# Editing a minibinder for a cupin protein

The target is a cupin domain-containing protein from Undibacterium.

Target sequence: MAIPYLQSGQVCSVLPADVATDTLQSLALFKDPHLEVIRMVLPAGKTIPPHHVNGPITIHCLAGEVAVKSEQQTYSLDAGDLQYFAGGVEHQLEAMQASVLLVSIVLIPSSAS

Starting binder: GKMLTQEELKEELKEVVKEVETEEELIEVVKKAVKDPKFQKAPASSYAYLYLIMTDIWKKLLEERKKQ

Computed backbone of the complex, before any changes:
């Protein structure tokens, strides 16, 4: 496996211009004690069930279109759109077309002080 | 702490989903994996990431069962 996992200071291309979206794979970009950052690649029609994370989360749509449902409301994310949820807010996703998301999660321990 | 590689993570997740029969069971197994200390050292361990990876593995295993 030659896909790089980022070390401090390194650069990667999250959405490479020379790669078709339907050939990209979901990938962990880096994780440290405070942050988890992933590229999520969703084929058209793919759903992710309702869930939440303990810390704040951003969902940044880089390509495609994703519907995000939370608290009985549905939000549409197109390329360039960023969505924010506070920790504990439940959400679910559906890819309306093949999509690439950059997801950043602030990691909060279960008993933080 | 020692971090799992992406290939080690996928191999471990394959064993976790090996006996899953339904999507409801898959969802519960993903929730457990998110909290499992073994996977806290994975390159990514959030629910959405694990769900995507584990669903892909699980569906591939189901297709293999159809062929024997």
């Amino acid at each position: 496996m030659a896909i790089p996992y980022l070390q401090s200071g390194q650069v990667c291309s999250v959405l490479p211009a020379d790669v078709a979206t339907d050939t990209l794979q979901s990938l962990a970009l880096f994780k440290d004690p405070h942050l988890e950052v992933i590229r999520m690649v969703l084929p058209a029609g793919k759903t992710i069930p309702p869930h939440h994370v303990n810390g704040p989360i951003t969902i940044h749509c880089l390509a495609g279109e994703v519907a995000v449902k939370s608290e009985q409301q549905t939000y549409s994310l197109d390329a360039g759109d960023l969505q924010y949820f506070a920790g504990g807010v439940e959400h679910q996703l559906e890819a309306m077309q093949a999509s690439v998301l950059l997801v950043s999660i602030v990691l909060i321990p279960s008993s933080a002080s | 702490g020692k971090m799992l590689t992406q290939e080690e993570l996928k191999e471990e997740l394959k064993e976790v989903v090996k006996e899953v029969e339904t999507e409801e069971e898959l969802i519960e197994v993903v929730k457990k994996a998110v909290k499992d200390p073994k996977f806290q050292k994975a390159p990514a361990s959030s629910y959405a990431y694990l769900y995507l990876i584990m669903t892909d593995i699980w569906k591939k295993l189901l297709e293999e069962r159809k062929k024997q």

All structures and outcomes here are computed predictions, not measurements.

## Trial 1: F39Y and Y47L

The binder's loop residue F39 grazes target K31, while Y47, in helix 3, rests against target H51. Does predicted binding rise after F39Y and Y47L?

No, it falls. L47 still meets target H51, but Y39 has no steady partner and binder I27 leaves target P49. Leucine may be a poor substitute for a flat ring here.

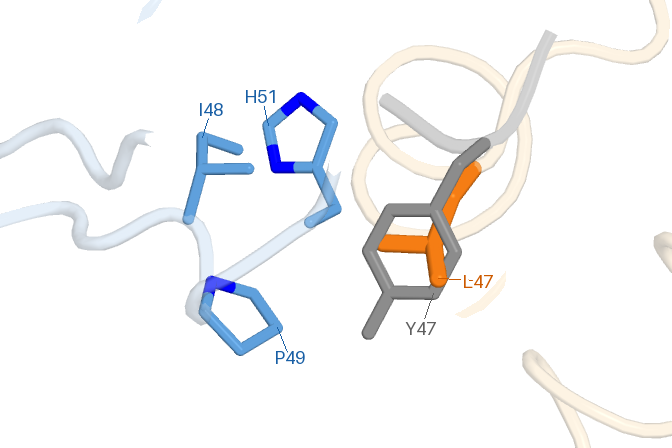
Y47L is shown with the old side chain gray, the new one orange, and target I48, P49 and H51 blue. In every panel, a dashed line is a polar contact in that particular model; a bond that most other predictions lack is treated as absent in the text.

## Trial 2: A44T and Y47L

Binder A44, in the loop before helix 3, touches target A28 and E36. How does predicted binding shift, if at all, when A44T accompanies Y47L?

It shifts downward. T44 hydrogen-bonds to target E36, but the loop loses bonds to target Y5 and K31. Threonine may displace the loop, though Y47L could also be responsible.

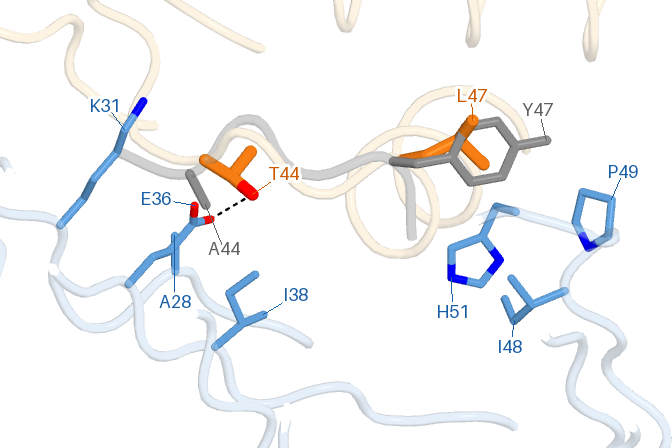
A44T and Y47L appear with target A28, E36 and H51.

## Trial 3: E7A and Y49L

Binder E7, in helix 1, has no steady target contact; Y49, in helix 3, lies against target S26, L27 and I38. Is E7A with Y49L a predicted downgrade?

Yes, a downgrade. L49 keeps those partners and adds target A28, but binder A44 loses its packing. The larger tyrosine may seat the neighboring loop better.

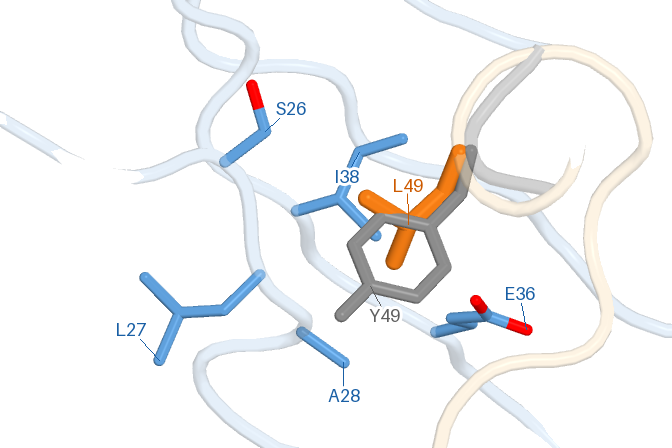
Y49L appears beside target S26, L27, A28 and I38.

## Trial 4: Y47R and Y49F

Y47R puts a positive charge where the binder meets target H51, and Y49F removes the hydroxyl from the ring beside target L27. Does predicted affinity improve?

No, it drops. The binder cannot be placed confidently, so contacts offer no explanation.

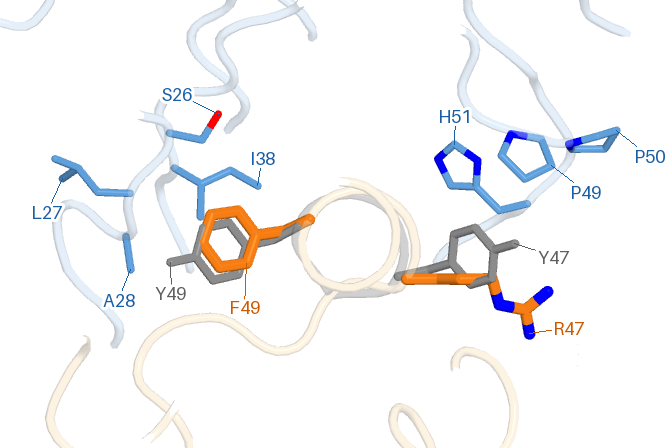
Y47R and Y49F appear with target L27, I38 and H51.

## Trial 5: P43V, S45F and E63K

In the binder's loop, P43 lies against target Y5 and makes a backbone hydrogen bond with it, while S45 bonds to target K31 and E36. E63, in helix 3, has no steady partner. Does predicted binding rise after P43V, S45F and E63K?

No, it falls sharply, and no reliable pose emerges. Losing proline's rigidity or crowding the loop with phenylalanine are possible causes.

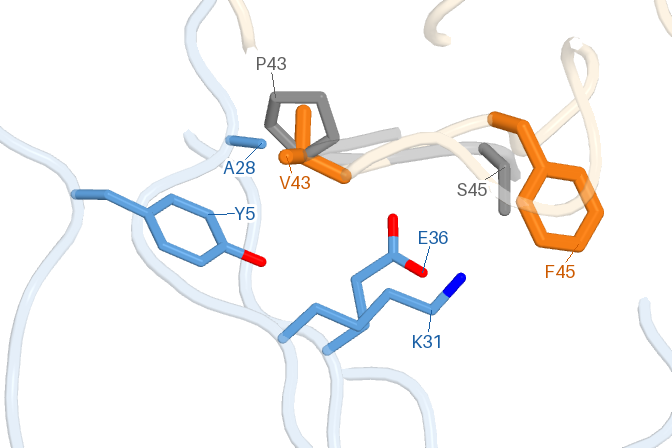
P43V and S45F appear near target Y5, K31 and E36.

## Trial 6: A42F, A48F and Y49N

Binder loop residue A42 grazes target K31. In helix 3, A48 touches target M40 and I48, and Y49 covers target L27 and I38. How does predicted binding shift with A42F, A48F and Y49N?

It shifts far downward. The pose is uncertain, but rings may not fit where alanines sat, and asparagine offers little hydrophobic surface.

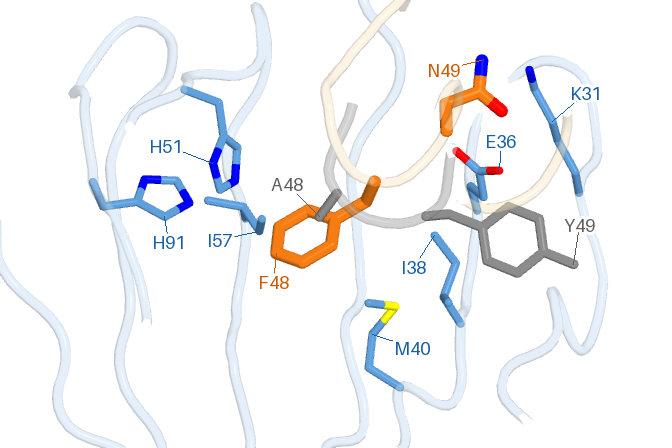
A48F and Y49N appear with target I38, M40 and H51.

## Trial 7: S45N and Y47F

S45N lengthens the polar binder residue bonded to target K31 and E36, while Y47F removes the hydroxyl from the ring at target H51. Should we expect a downgrade?

No, a predicted upgrade, and this becomes the current lead. N45 preserves serine's bonds, and F47 reaches target I48 and P49 as well as H51. A less polar ring probably suits this largely hydrophobic patch, although neither edit is tested alone.

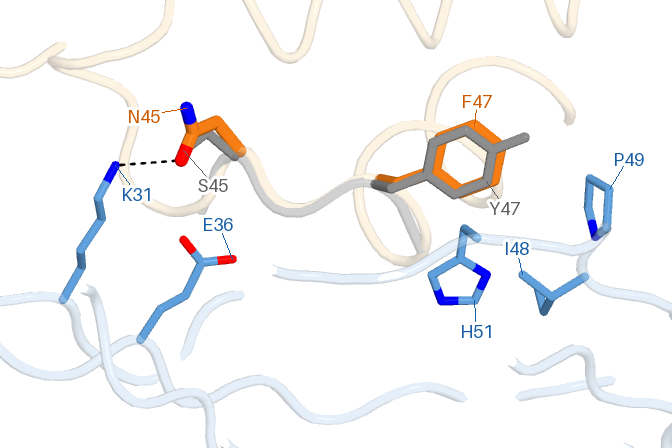
S45N and Y47F appear with target K31, E36, I48, P49 and H51.

## Trial 8: Q6E and S46Y

Binder Q6, in helix 1, skims target L27 and A28. Loop residue S46 bonds to target E36 through both backbone and side chain. Do Q6E and S46Y improve predicted affinity?

Yes, it improves, and both edits join the current lead. Y46 keeps the backbone bond, nestles among target I38, H51, V53, I57, V103 and I105, and hydrogen-bonds to H51 and H91. Tyrosine seems to fill a hydrophobic pocket while offering its hydroxyl to the histidines. E6 has no steady contact, though it may still contribute.

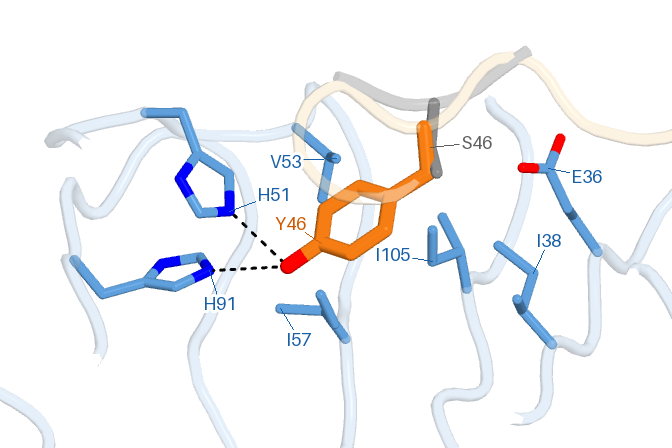
S46Y appears among target E36, I38, H51, V53, I57, H91 and I105.

## Trial 9: Y51F and L52I

In binder helix 3, Y51 touches target I48 and P49, and L52 touches target M40, L42, K46 and I48. Does predicted binding rise after Y51F and L52I?

No, it stays about flat, so the current lead stands. F51 picks up target K46 as I52 releases it. These conservative edits probably cover much the same surface.

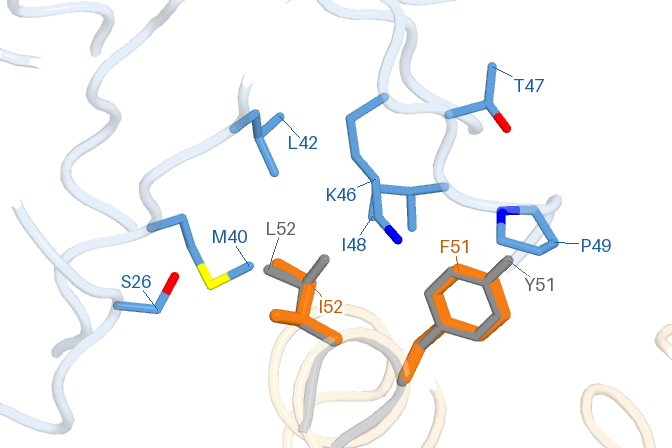
Y51F and L52I appear against target M40, L42, K46, I48 and P49.

## Trial 10: P43W and Y46W

Binder P43 holds target Y5, and Y46 occupies the pocket. How does predicted binding shift with tryptophan at both positions?

It shifts far downward. W46 stays in the pocket but lacks the bonds to target E36 and H91, while W43 only brushes target Y5. The bulkier rings may pull the loop's backbone away from its partners.

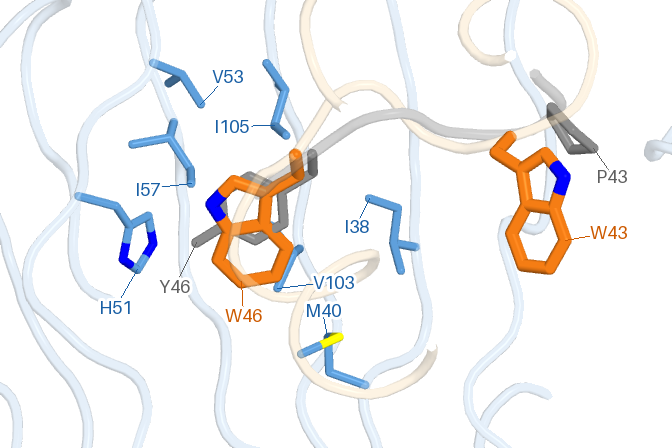
P43W and Y46W appear with target I38, M40, H51 and I57.

## Trial 11: P43V and F47Y

P43V replaces the binder's proline at target Y5, and F47Y restores the hydroxyl beside target I48, P49 and H51. Is this a predicted downgrade from the current lead?

Yes, a large one, with no trustworthy pose. Since the starting design accommodates Y47, suspicion falls more on the valine.

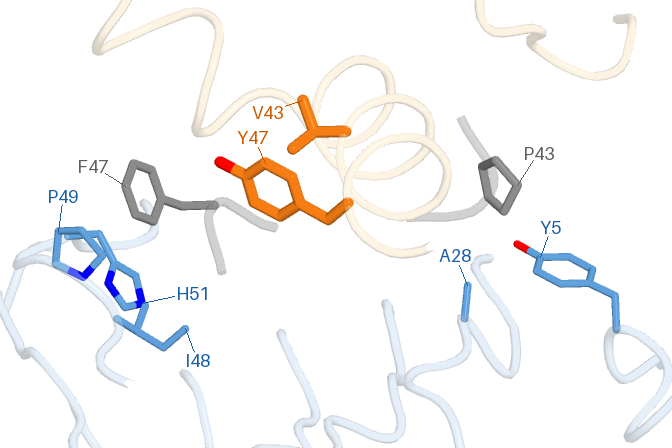
P43V and F47Y are laid onto the earlier design's pose, beside target Y5, I48, P49 and H51.

## Trial 12: A42S, F47M and A48S

Binder A42 now makes a backbone bond with target K31, F47 spans target I48, P49 and H51, and A48 touches target I48. Do A42S, F47M and A48S improve predicted affinity?

No, it drops steeply. S42 keeps its bond and S48 gains one to target H51, but M47 misses target I48 and binder Y46 loses its bond to target E36. The new polar contact apparently cannot offset these losses.

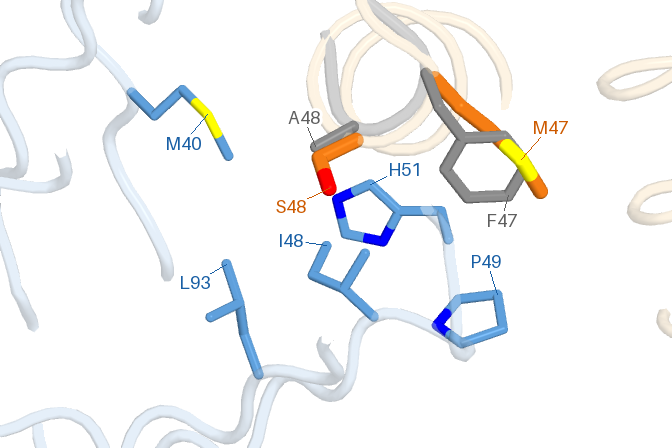
F47M and A48S appear with target M40, I48, P49 and H51.

## Trial 13: I27Q and Y46W

Binder I27, in helix 2, leans on target P49, while Y46 bonds to target H51 and H91 in the pocket. Does predicted binding rise after I27Q and Y46W?

No, it falls. Q27 still touches target P49, and W46 keeps bonds to target E36 and H51 but not H91. Tryptophan may fit the pocket less well, or polar glutamine may suit the proline less than isoleucine does.

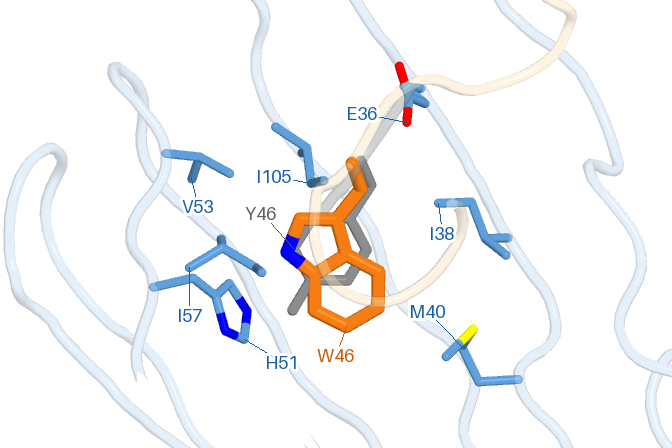
Y46W appears among target E36, I38, M40, H51 and I57.

## Trial 14: P43G and F47L

P43G removes the binder's rigid ring at target Y5, and F47L removes its aromatic ring at target I48, P49 and H51. How does predicted binding shift?

It shifts far downward. G43 makes a backbone bond with target E36 instead of Y5, and L47 misses target I48. A more flexible loop and thinner packing could both contribute.

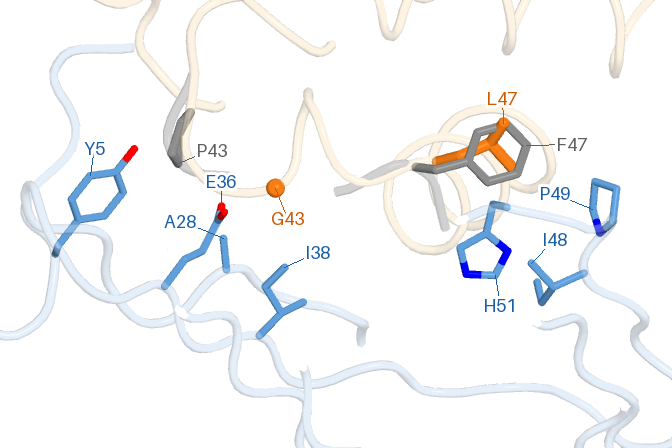
P43G and F47L appear with target Y5, E36, I48, P49 and H51.

## Trial 15: P43Q and L52M

Binder P43 sits against target Y5, and L52 against target M40, L42, K46 and I48. Should P43Q with L52M count as a predicted downgrade?

Yes, a large one. Q43 keeps the backbone bond but not the packing, M52 loses target M40, and binder Y46 loses its bonds to target E36 and H91. Proline may help position the whole loop, including Y46.

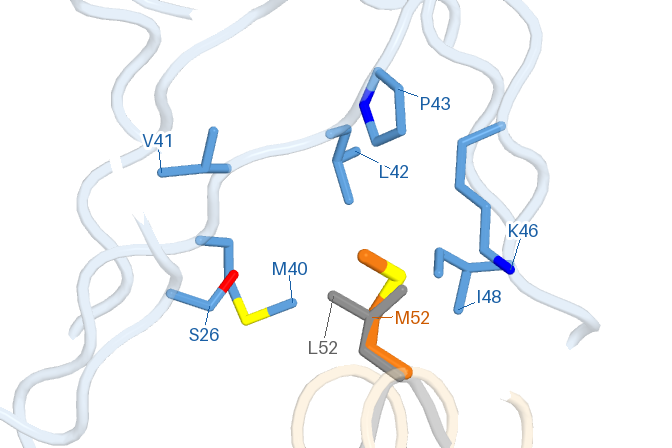
L52M appears beside target M40, L42, K46 and I48.

## Trial 16: M3R, K41N and T55E

Near the binder's N-terminus, M3 touches target Y5. Loop residue K41 grazes target K31, and T55, in helix 3, grazes target K46. Do M3R, K41N and T55E improve predicted affinity?

Yes, it improves, and all three enter the current lead. E55 forms a salt bridge with target K46, R3 still meets target Y5, and N41 has no steady contact. Better charge matching near the target's lysines is a plausible reason, but no single edit can take the credit.

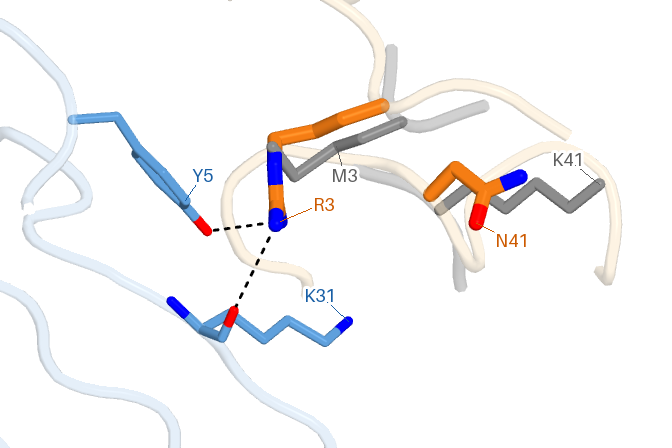
M3R and K41N appear near target Y5 and K31.

## Trial 17: R3Q, P43R and Y49E

Binder R3 and P43 both touch target Y5, while Y49 now rests on target A28 and I38. Does predicted binding rise after R3Q, P43R and Y49E?

No, it falls sharply. Q3 and R43 abandon target Y5, with R43 bonding to the backbone of target S26 instead. E49 makes only glancing contacts, probably because a charge suits this hydrophobic patch poorly.

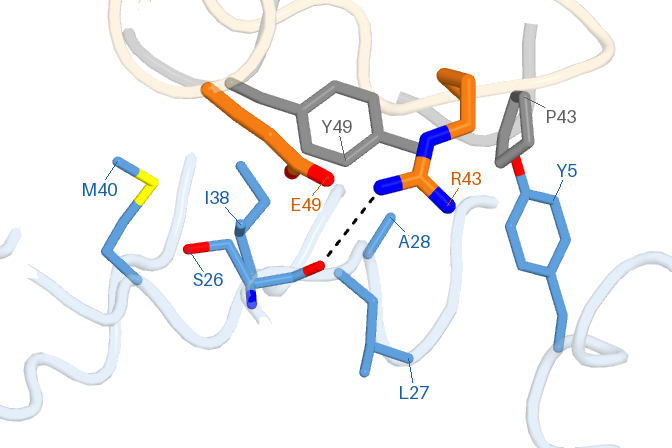
P43R and Y49E appear with target Y5, S26, A28 and I38.

## Trial 18: Y46S and A48I

Binder Y46 fills the pocket, and A48 touches target I48. How does predicted binding shift when Y46S shrinks the first and A48I enlarges the second?

It shifts downward. S46 bonds to target E36 but vacates the pocket. The new isoleucine reaches target M40 and H51, which seems insufficient to replace the buried ring.

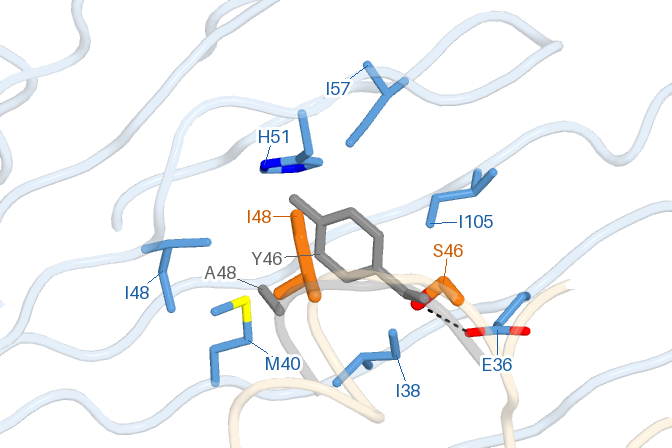
Y46S and A48I appear with target E36, I38, M40 and H51.

## The final design

The best design comes from trial 16 and carries M3R, Q6E, K41N, S45N, S46Y, Y47F and T55E. It is predicted to bind far better than the start, with a confidently modelled interface.

Final binder: GKRLTEEELKEELKEVVKEVETEEELIEVVKKAVKDPKFQNAPANYFAYLYLIMEDIWKKLLEERKKQ

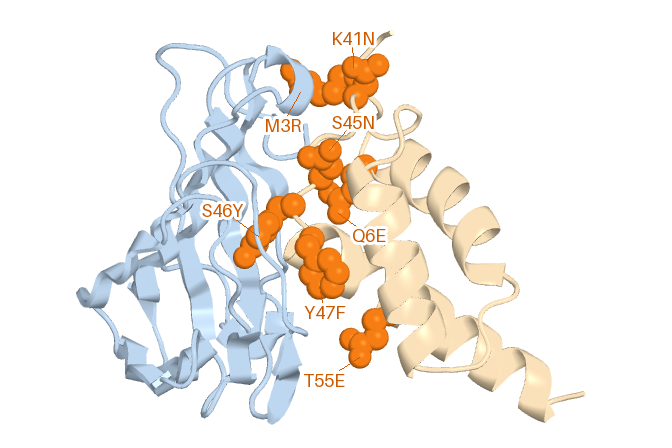
The final complex shows the target pale blue, the binder pale orange, and side chains changed from the start as orange spheres.

## What this target wants

Because edits always come in groups, preferences at single positions are inferences. The predictions favor tyrosine at binder position 46, filling the hydrophobic pocket and bonding to target H51, and phenylalanine at 47, spanning target I48, P49 and H51. They also favor proline at 43 against target Y5: every variant without it fares far worse.

Around this core, the favored binder keeps small alanines at 44 and 48, a compact polar residue at 45, and loop backbone bonds to target E36. Helix 3 offers tyrosine at 49, an aromatic ring at 51, leucine or isoleucine at 52, and glutamate at 55 to pair with target K46.

The predictions discourage serine or tryptophan at binder position 46, nonaromatic residues at 47, bulk at 48, and small polar or acidic residues at 49. New contacts seldom pay when they cost the loop its hold on target Y5 and E36.